# A nanobody interface on a Micrarchaeota PIN domain

The nanobody covers a surface of helices and adjoining loops on a PIN domain-containing protein from a Micrarchaeota archaeon. This surface combines aromatic and aliphatic side chains with several acidic ones, and with stretches of backbone open to hydrogen bonding. All structures and binding effects described here are predicted by computation, and none has been measured.

Target sequence: MYFLDTYAMIEYLRGNRKAEKIIENGDFCTSDYQLMELYYISLREQGENRAEEYFEAFAIAKVSIPERTLKNAMKMRLEFQNKGKNISYVDAIGYAYSLENGMEFVTGDAAFAGLGNVENISR

Starting nanobody: EVQLVESGGGLVQTGGSLRLSCTASGSLELFIALGWYRQVPGTQYELVAGINKAGRTKYEDSVKGRFTISRDNAKNTLYLQMNSLKPEDTGMYYCAGMRKRSVPISWGQGTQVTVSS

This is the structural model for those sequences.
């Protein structure tokens, strides 16, 4: 099972073959936090009609993030920062949820390089 | 192009059951994710239940334990079994799905479910 960060969803929509292969069995999820970022980027770059379509496409795979997961994500973000790695709040949430649920976190951010539960789709 | 057509809606009393069907004009295997949405009058529509190509299911909290999503690829049909129905389940129910290489998602026309006291 894969948890998609915002970059992974965007790369899928752009036709990135690695992202397409990860998504092809439909065994993925994401959250409102990643969808919020997807909507903003799509709105800025392609307008409201397209942003609504992209949001709807991935909203079918949305999961709810427990409060405990949000708190754990912020603890993990601080641990990354203490190691000199700056990750976004949204990435920390996706990573924490992925760990807690035995999922692969799909991202393009090098800050996650070398972690066992991470599928990197950098360009 | 794949069309989705819902059926099985109707009027039922509180505590009753209904089974919704959604038939695809093509192969359900073209969908990487499928789901049932509902729109309660005066609200936005929401995902009630989803099933992915790998067979993993998910449910809105208010329907967990009462509703079951399933699919029959041989019949190209998605099902929603609705048990222990409540008046707050009243609404228009839509079948929808995400296909590989296709945006926007595909939507059916909807089927009305009405749960009386």
């Amino acid at each position: 099972m894969y948890f998609l960060d915002t970059y992974a969803m965007i790369e899928y929509l752009r036709g990135n073959r690695k992202a397409e292969k990860i998504i092809e069995n439909g065994d993925f999820c994401t959250s409102d936090y990643q969808l919020m970022e997807l909507y903003y980027i799509s709105l800025r770059e392609q307008g409201e009609n397209r942003a609504e379509e992209y949001f709807e496409a991935f909203a079918i795979a949305k999961v709810s993030i427990p409060e405990r997961t949000l708190k754990n994500a912020m603890k993990m973000r601080l641990e990354f920062q203490n190691k000199g790695k700056n990750i976004s709040y949204v990435d920390a949430i996706g990573y924490a949820y992925s760990l807690e649920n035995g999922m692969e976190f799909v991202t393009g951010d090098a800050a996650f390089a070398g972690l066992g539960n991470v599928e990197n789709i950098s360009r | 192009e794949v069309q989705l057509v819902e059926s099985g809606g109707g009027l039922v009393q509180t505590g009753g059951s209904l089974r919704l069907s959604c038939t695809a004009s093509g192969s359900l295997e073209l969908f990487i994710a499928l789901g049932w949405y509902r729109q309660v009058p005066g609200t936005q529509y929401e995902l009630v239940a989803g099933i992915n190509k790998a067979g993993r299911t998910k449910y809105e909290d208010s329907v967990k334990g009462r509703f079951t999503i399933s699919r029959d690829n041989a019949k190209n049909t998605l099902y929603l079994q609705m048990n222990s129905l409540k008046p707050e389940d009243t609404g228009m129910y839509y079948c929808a799905g995400m296909r590989k290489r296709s945006v926007p998602i595909s939507w059916g026309q909807g089927t009305q479910v009405t749960v009386s006291s």

Numbering runs sequentially along each chain and follows no antibody scheme. Residues belong to the nanobody unless marked as the target's. In the starting model, CDR1 meets target Phe28 and Ile60, most CDR2 contacts fall on target Asn25 to Asp27, and CDR3 lies along the helix that carries target Glu53 to Ile60. Each mutant is made from the baseline, the best design so far, and ranked against it.

## CDR2 and its neighbouring loops

Swapping Arg56 to Ser in CDR2 gives a mutant that ranks lower. Arginine lies against target Met1 and forms a salt bridge with target Asp27, whereas serine offers Asp27 only a hydrogen bond. Asn52 and Lys53 also lose bonds to the target backbone. The missing charge pair and looser loop probably outweigh the contacts gained elsewhere.

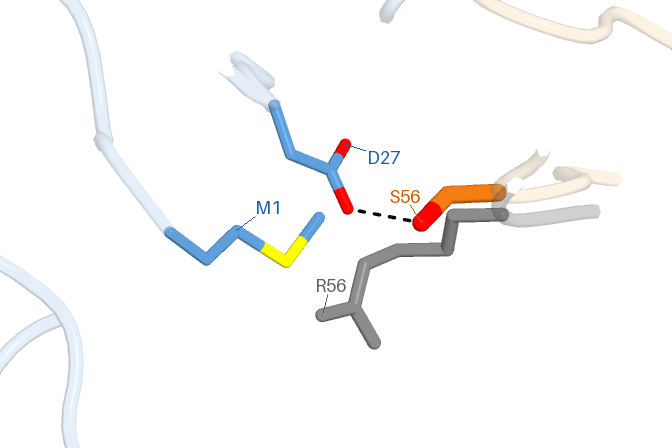
Arg56 to Ser beside target Met1 and Asp27, with the old side chain in gray, the new one in orange and target residues in blue. Throughout, dashed lines are the polar contacts of just the one model drawn; the description keeps to bonds found in a majority of the models.

With Lys53 changed to Met, also in CDR2, the design ranks far lower. Lysine rests against target Asn25, and their backbones share a hydrogen bond. The mutant has no reliable placement, so its contacts cannot explain the drop. Removing a positive charge near an acidic stretch of the target is one possible cause.

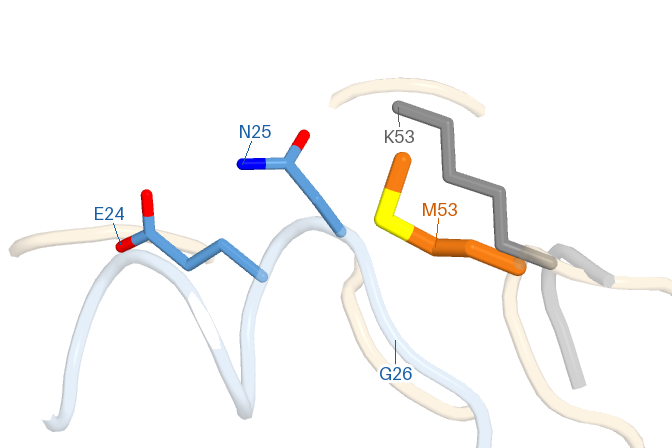
Lys53 to Met, with target Glu24, Asn25 and Gly26.

In CDR3, Ile105 to Asn ranks about level with the baseline. Asparagine keeps isoleucine's packing against target Glu56 and Ala57 and adds a hydrogen bond to the Glu56 backbone, while CDR2 loses its backbone bonds to target Asn25. The position seems to accept a polar side chain of similar size, but the swap is not carried forward.

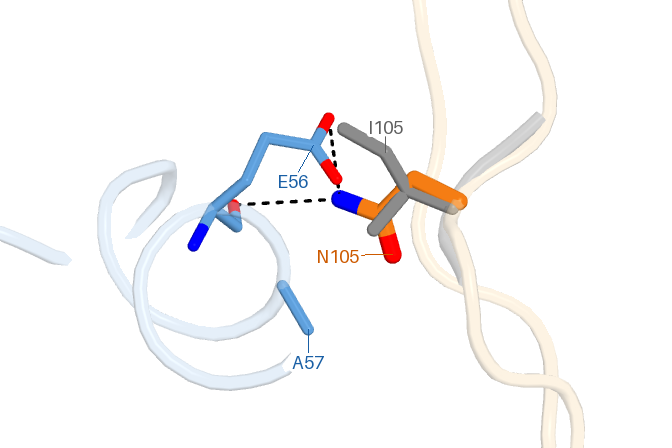
Ile105 to Asn, next to target Glu56 and Ala57.

A mutant combining Ile32 to Val in CDR1 with Arg101 to Leu in CDR3 ranks far lower. In the baseline, Ile32 leans on target Phe28 and Arg101 only grazes target Tyr12. No dependable pose emerges for the mutant, and the effect of shortening one side chain cannot be separated from that of neutralising the other.

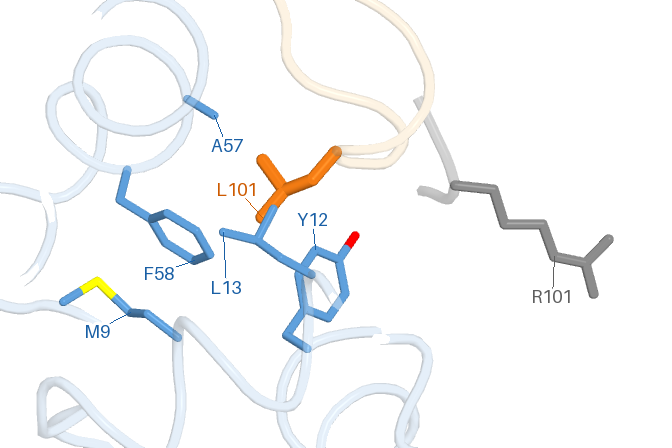
Arg101 to Leu, with the mutant overlaid on the baseline's pose near target Tyr12, Leu13 and Phe58.

Changing Asn52 to Asp in CDR2 ranks the design far lower. Asparagine hydrogen-bonds to target Asp27 and to the backbone of target Gly26, while the mutant cannot be placed with confidence. Aspartate has nearly the same shape, but it lacks the amide's hydrogen-bond donor and would bring a negative charge up to target Asp27, so repulsion is a likely cause.

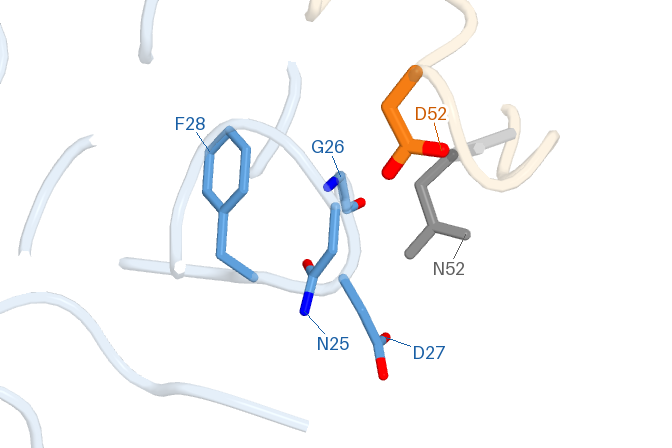
Asn52 to Asp, beside target Asn25, Gly26, Asp27 and Phe28.

Asn52 to Thr, paired with Pro104 to Thr in CDR3, ranks lower. Thr52 keeps the contacts with target Gly26 but drops the bond to target Asp27. Thr104 finds no lasting partner where proline meets target Glu53. Either loss could matter, and the starting design remains the baseline.

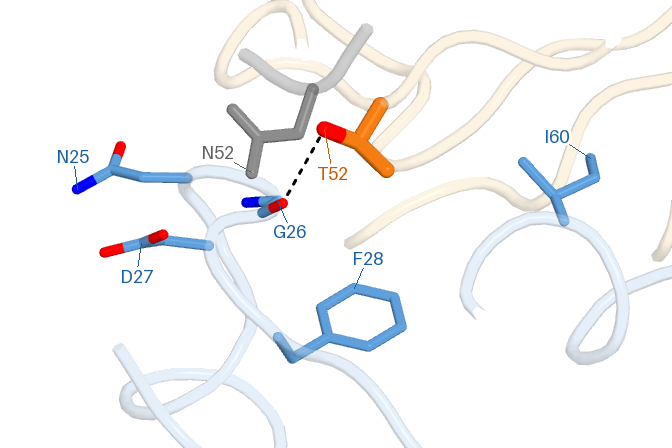
Asn52 to Thr, with target Asn25 through Phe28 and Ile60.

## Around target Phe28 and Ile60

At the end of CDR2, Lys58 to Asn ranks higher and becomes the baseline. Both residues hydrogen-bond to the backbone of target Ile60 and Lys62, but asparagine also packs against Lys62. In the framework, Leu47 reaches that same lysine and Tyr37 bonds to the backbone of target Glu56, although CDR2 gives up contacts with target Asn25. A short, neutral side chain may sit more comfortably beside the target's lysine than another positive charge does.

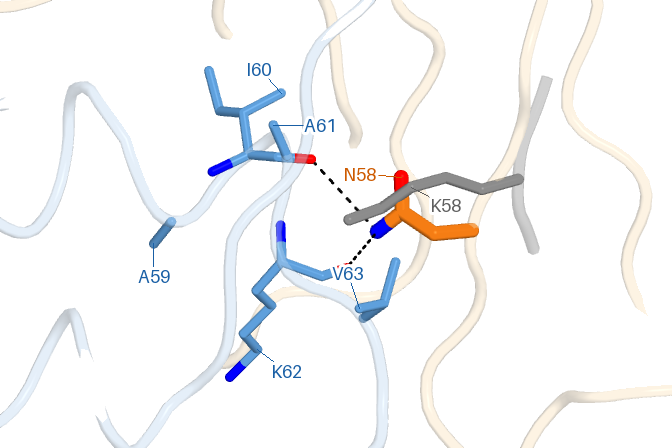
Lys58 to Asn, alongside target Ala59 through Val63.

Together, Ala33 to Leu in CDR1 and Met98 to Leu in CDR3 rank higher, and both are carried forward. Alanine reaches only target Ile60, whereas Leu33 spans target Phe28, Ile60 and Ala61. Position 98 shifts from target Tyr12 and Phe58 to target Ala57. Meanwhile, Arg101 settles against target Tyr12 and Asn52 bonds to the backbone of target Phe28. Fuller coverage of the hydrophobic patch is a plausible reason, though neither swap can take the credit alone.

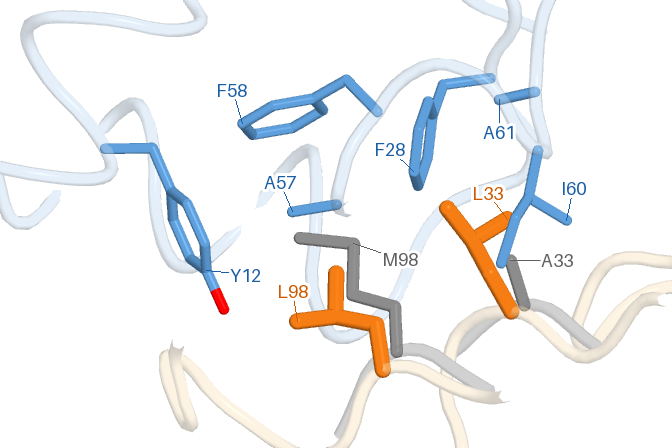
Ala33 to Leu and Met98 to Leu, among target Tyr12, Phe28, Ala57, Phe58, Ile60 and Ala61.

Made alone on this baseline, Asn52 to Thr ranks lower. Asparagine's hydrogen bond to the backbone of target Phe28 gives way to one between threonine and target Asp27. Both threonine mutants lose a bond that asparagine makes, which suggests that the reach and geometry of the amide suit this loop better than a hydroxyl does.

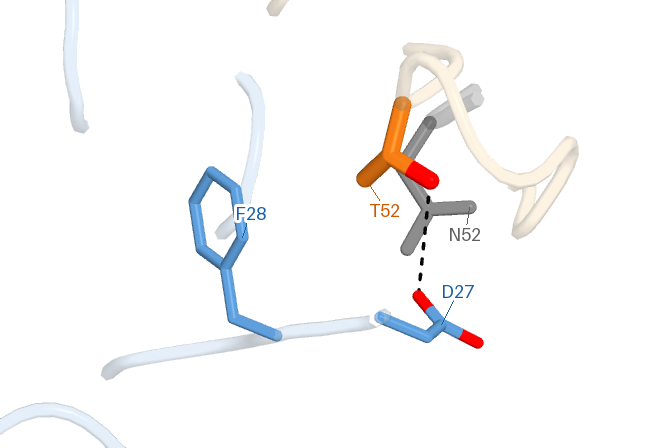
Asn52 to Thr, next to target Asp27 and Phe28.

The CDR1 pair Ile32 to Ala and Leu34 to Ile ranks far lower. Ala32 only brushes target Phe28, where isoleucine packs, and position 34 hardly meets target Ile60 with either side chain. Nearby contacts rearrange, and Asn52 loses its backbone bond. A gap at position 32 is the more visible explanation, but the swap at 34 could also disturb the loop.

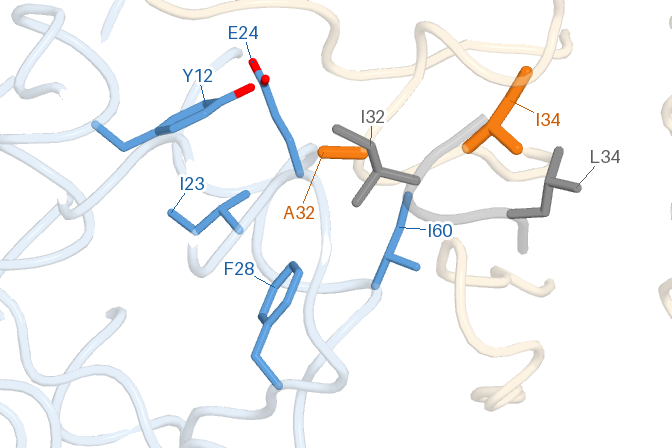
Ile32 to Ala and Leu34 to Ile, with target Tyr12, Ile23, Glu24, Phe28 and Ile60.

## Along the target helix from Arg50 to Ala61

When Gly50 to Gln in CDR2 accompanies Val103 to Tyr in CDR3, the mutant ranks far lower. Glutamine bonds to the backbone of target Ile60, which glycine scarcely reaches. Tyrosine lies against target Leu13, Tyr54 and Ala57, where valine meets target Glu53 and Tyr54. However, Leu47 leaves target Ile60, Asn52 loses its bond to target Phe28, and Ala54 leaves target Asp27. Added bulk at either position may displace these established contacts.

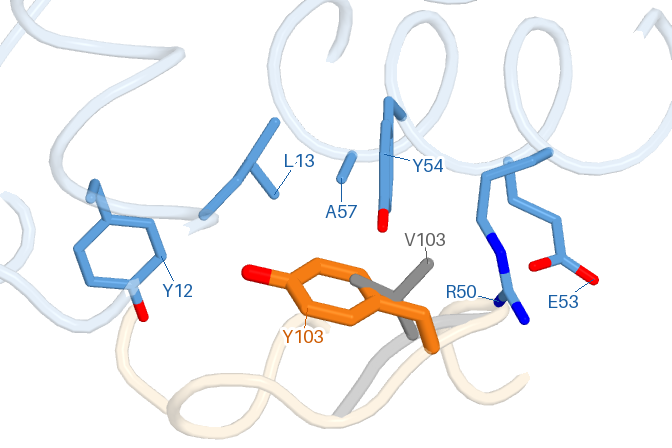
Val103 to Tyr, near target Leu13, Glu53, Tyr54 and Ala57.

One position along CDR3, Pro104 to Val ranks lower. Proline packs against target Glu53, while valine only skims target Arg50 and Glu53. Val103 also shifts from this helix to target Leu13, and Arg101 trades its packing on target Tyr12 for a bond to target Glu24. The proline ring probably helps hold the loop in shape.

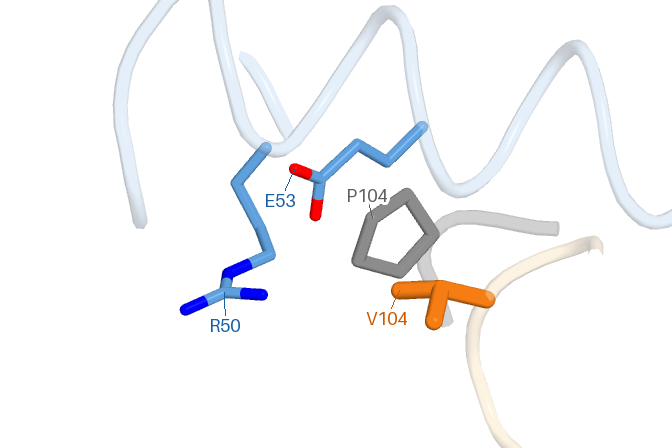
Pro104 to Val, beside target Arg50 and Glu53.

The Val103 to Pro mutant ranks higher and takes over as the baseline. Valine touches target Glu53 and Tyr54, but proline has no persistent target contact, so local packing does not explain the gain. Elsewhere, Tyr37 packs against target Glu56, Leu98 reaches target Phe58 and Lys53 bonds to the backbone of target Glu24, while Asn52 and Asn58 give up bonds to the target backbone. Proline restricts backbone rotation and may favor a CDR3 shape that seats the rest of the nanobody better.

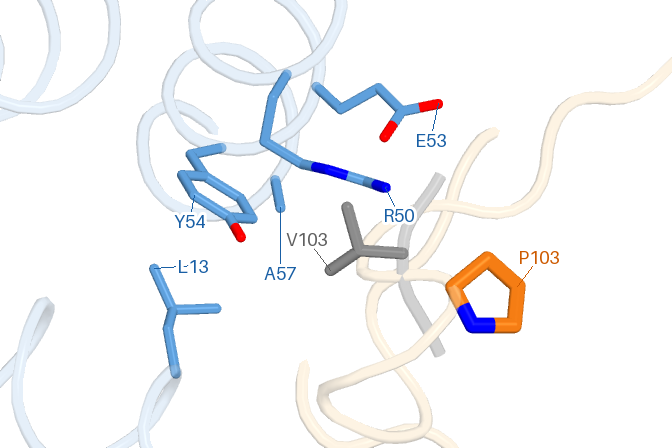
Val103 to Pro, with target Leu13, Arg50, Glu53, Tyr54 and Ala57.

## CDR2 and the flanks of CDR3

In CDR2, Lys53 to Ser ranks far lower. In this baseline, lysine bonds to the backbone of target Glu24, rests on target Gly26 and pairs with it backbone to backbone. Serine instead bonds to the backbone of target Asn25. Arg56 loses its packing against target Asp27, and Arg101 lets go of target Tyr12. Since methionine also ranks far lower here, length alone seems insufficient and the positive charge may matter.

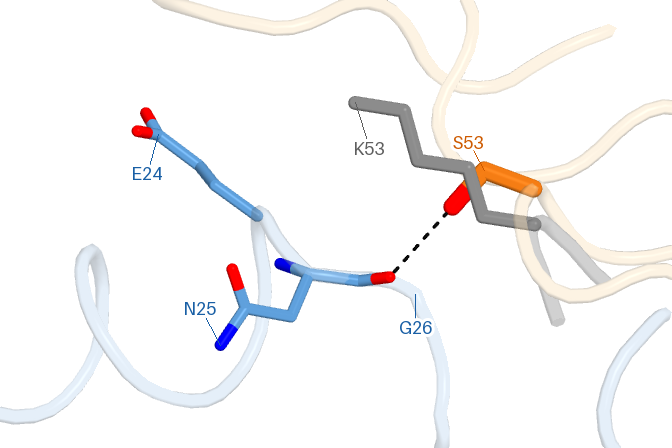
Lys53 to Ser, next to target Glu24, Asn25 and Gly26.

Swapping Gly97 to Ser at the base of CDR3 leaves the design ranked lower. Both residues make only glancing contact with target Ile60, so the direct contacts offer no explanation. Despite gains elsewhere, Tyr37 loses its packing on target Ile60, as does Arg101 on target Tyr12 and Leu13. Even a small side chain may crowd its neighbours or redirect the loop.

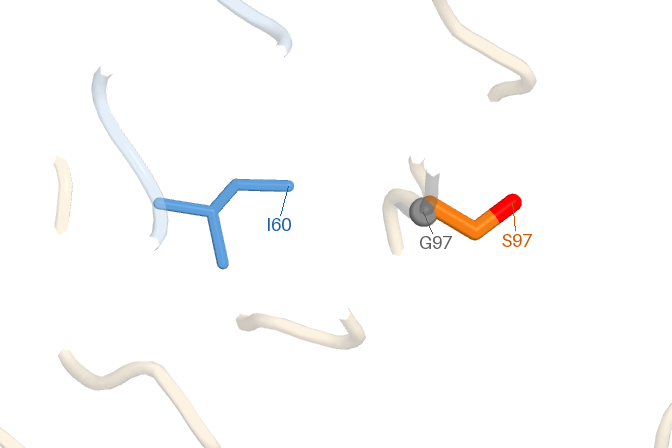
Gly97 to Ser, near target Ile60.

A CDR2 mutant carrying Ala54 to Pro and Asn58 to Arg ranks far lower. Proline largely loses alanine's contact with target Asp27, and arginine packs against target Ala61 in place of asparagine's bond to the backbone of target Ile60. The bonds from Asn52 to target Asp27 and from Lys53 to target Gly26 also disappear. Proline may distort the turn, or a long positive side chain may again suit position 58 poorly, and this mutant cannot distinguish the two.

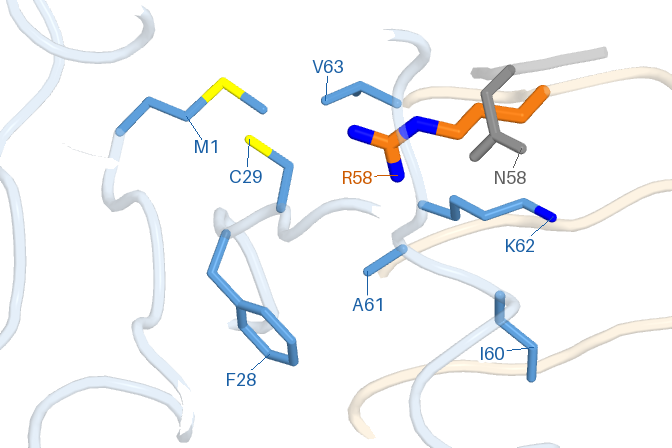
Asn58 to Arg, among target Met1, Phe28, Ile60, Ala61 and Lys62.

Combining Leu33 to Ile in CDR1 with Arg56 to Ser ranks far lower. Isoleucine keeps target Phe28 and Ile60 but misses target Ala61, while serine retains none of arginine's hold on target Met1 and Asp27. Ile32 also comes away from target Phe28. The serine swap ranks lower by itself in the starting design, so it probably contributes, but the share due to isoleucine is unknown.

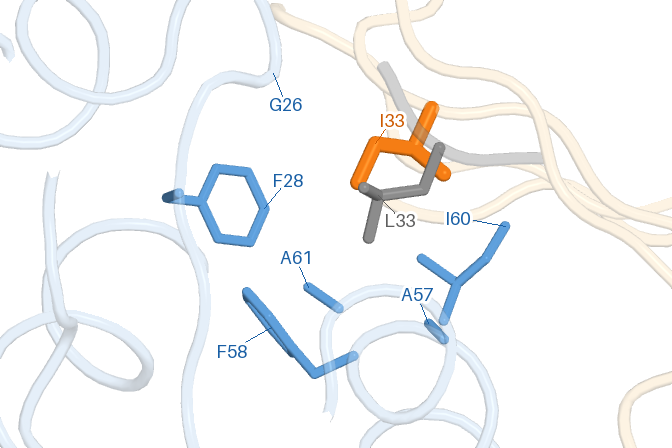
Leu33 to Ile, with target Phe28, Ile60, Ala61 and nearby residues.

In CDR3, the Ile105 to Ala mutant ranks far lower. Isoleucine stretches across target Glu53, Glu56 and Ala57, of which alanine reaches only Ala57. Ile32, Lys53 and Arg101 lose contacts as well. Given the level result with asparagine, this position seems to depend more on side-chain size than on hydrophobicity.

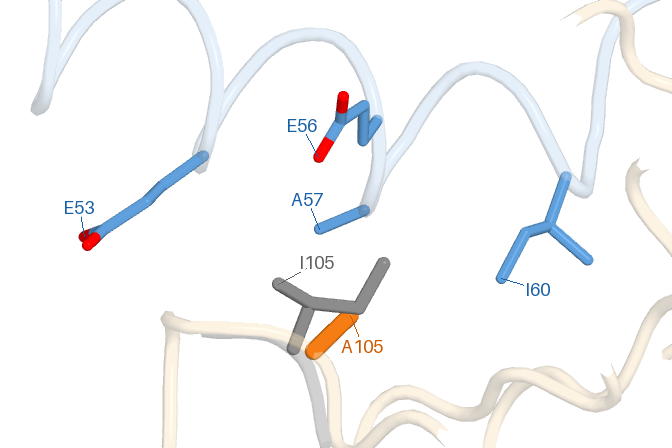
Ile105 to Ala, beside target Glu53, Glu56, Ala57 and Ile60.

## The whole interface

The best design carries Ala33 to Leu, Lys58 to Asn, Met98 to Leu and Val103 to Pro. It ranks far higher than the start, and its interface is predicted with confidence.

Final nanobody: EVQLVESGGGLVQTGGSLRLSCTASGSLELFILLGWYRQVPGTQYELVAGINKAGRTNYEDSVKGRFTISRDNAKNTLYLQMNSLKPEDTGMYYCAGLRKRSPPISWGQGTQVTVSS

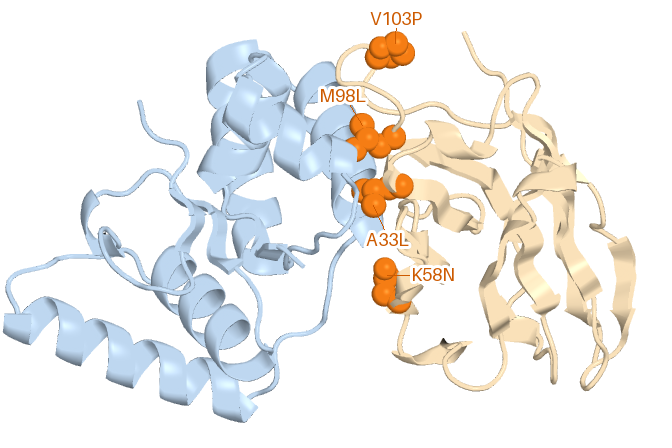
The final complex, with the target in pale blue, the nanobody in pale orange and the side chains that differ from the start as orange spheres.

The predictions favor aliphatic side chains over the target's hydrophobic patch. Ile32 covers target Ile23 and Phe28, Leu33 bridges target Phe28, Ile60 and Ala61, and Leu98 meets target Ala57 and Phe58, although the evidence for all three comes from paired swaps. Framework residues Tyr37, Leu47 and Trp107, none of them varied, extend the packing across target Glu56, Ile60 and Lys62.

Along the acidic stretch from target Glu24 to Asp27, the predictions favor hydrogen-bond donors and positive charge, supplied by Asn52, Lys53 and Arg56. Beside target Lys62, they prefer a short, neutral amide at position 58. In CDR3, they favor glycine at 97, prolines at 103 and 104, and a side chain at 105 large enough to lie along the helix. Arg101, never varied alone, packs against target Tyr12 and Leu13 and forms a salt bridge with target Glu20.

The changes expected to weaken binding are an acid or a threonine at 52, loss of the long positive side chains at 53 and 56, and trimming 105 to alanine. Paired swaps also suggest caution about shrinking 32, adding bulk at 50 or 103, and placing proline at 54. A new hydrogen bond alone does not ensure a higher rank against this target, so each swap is best judged by what happens across the whole modelled interface.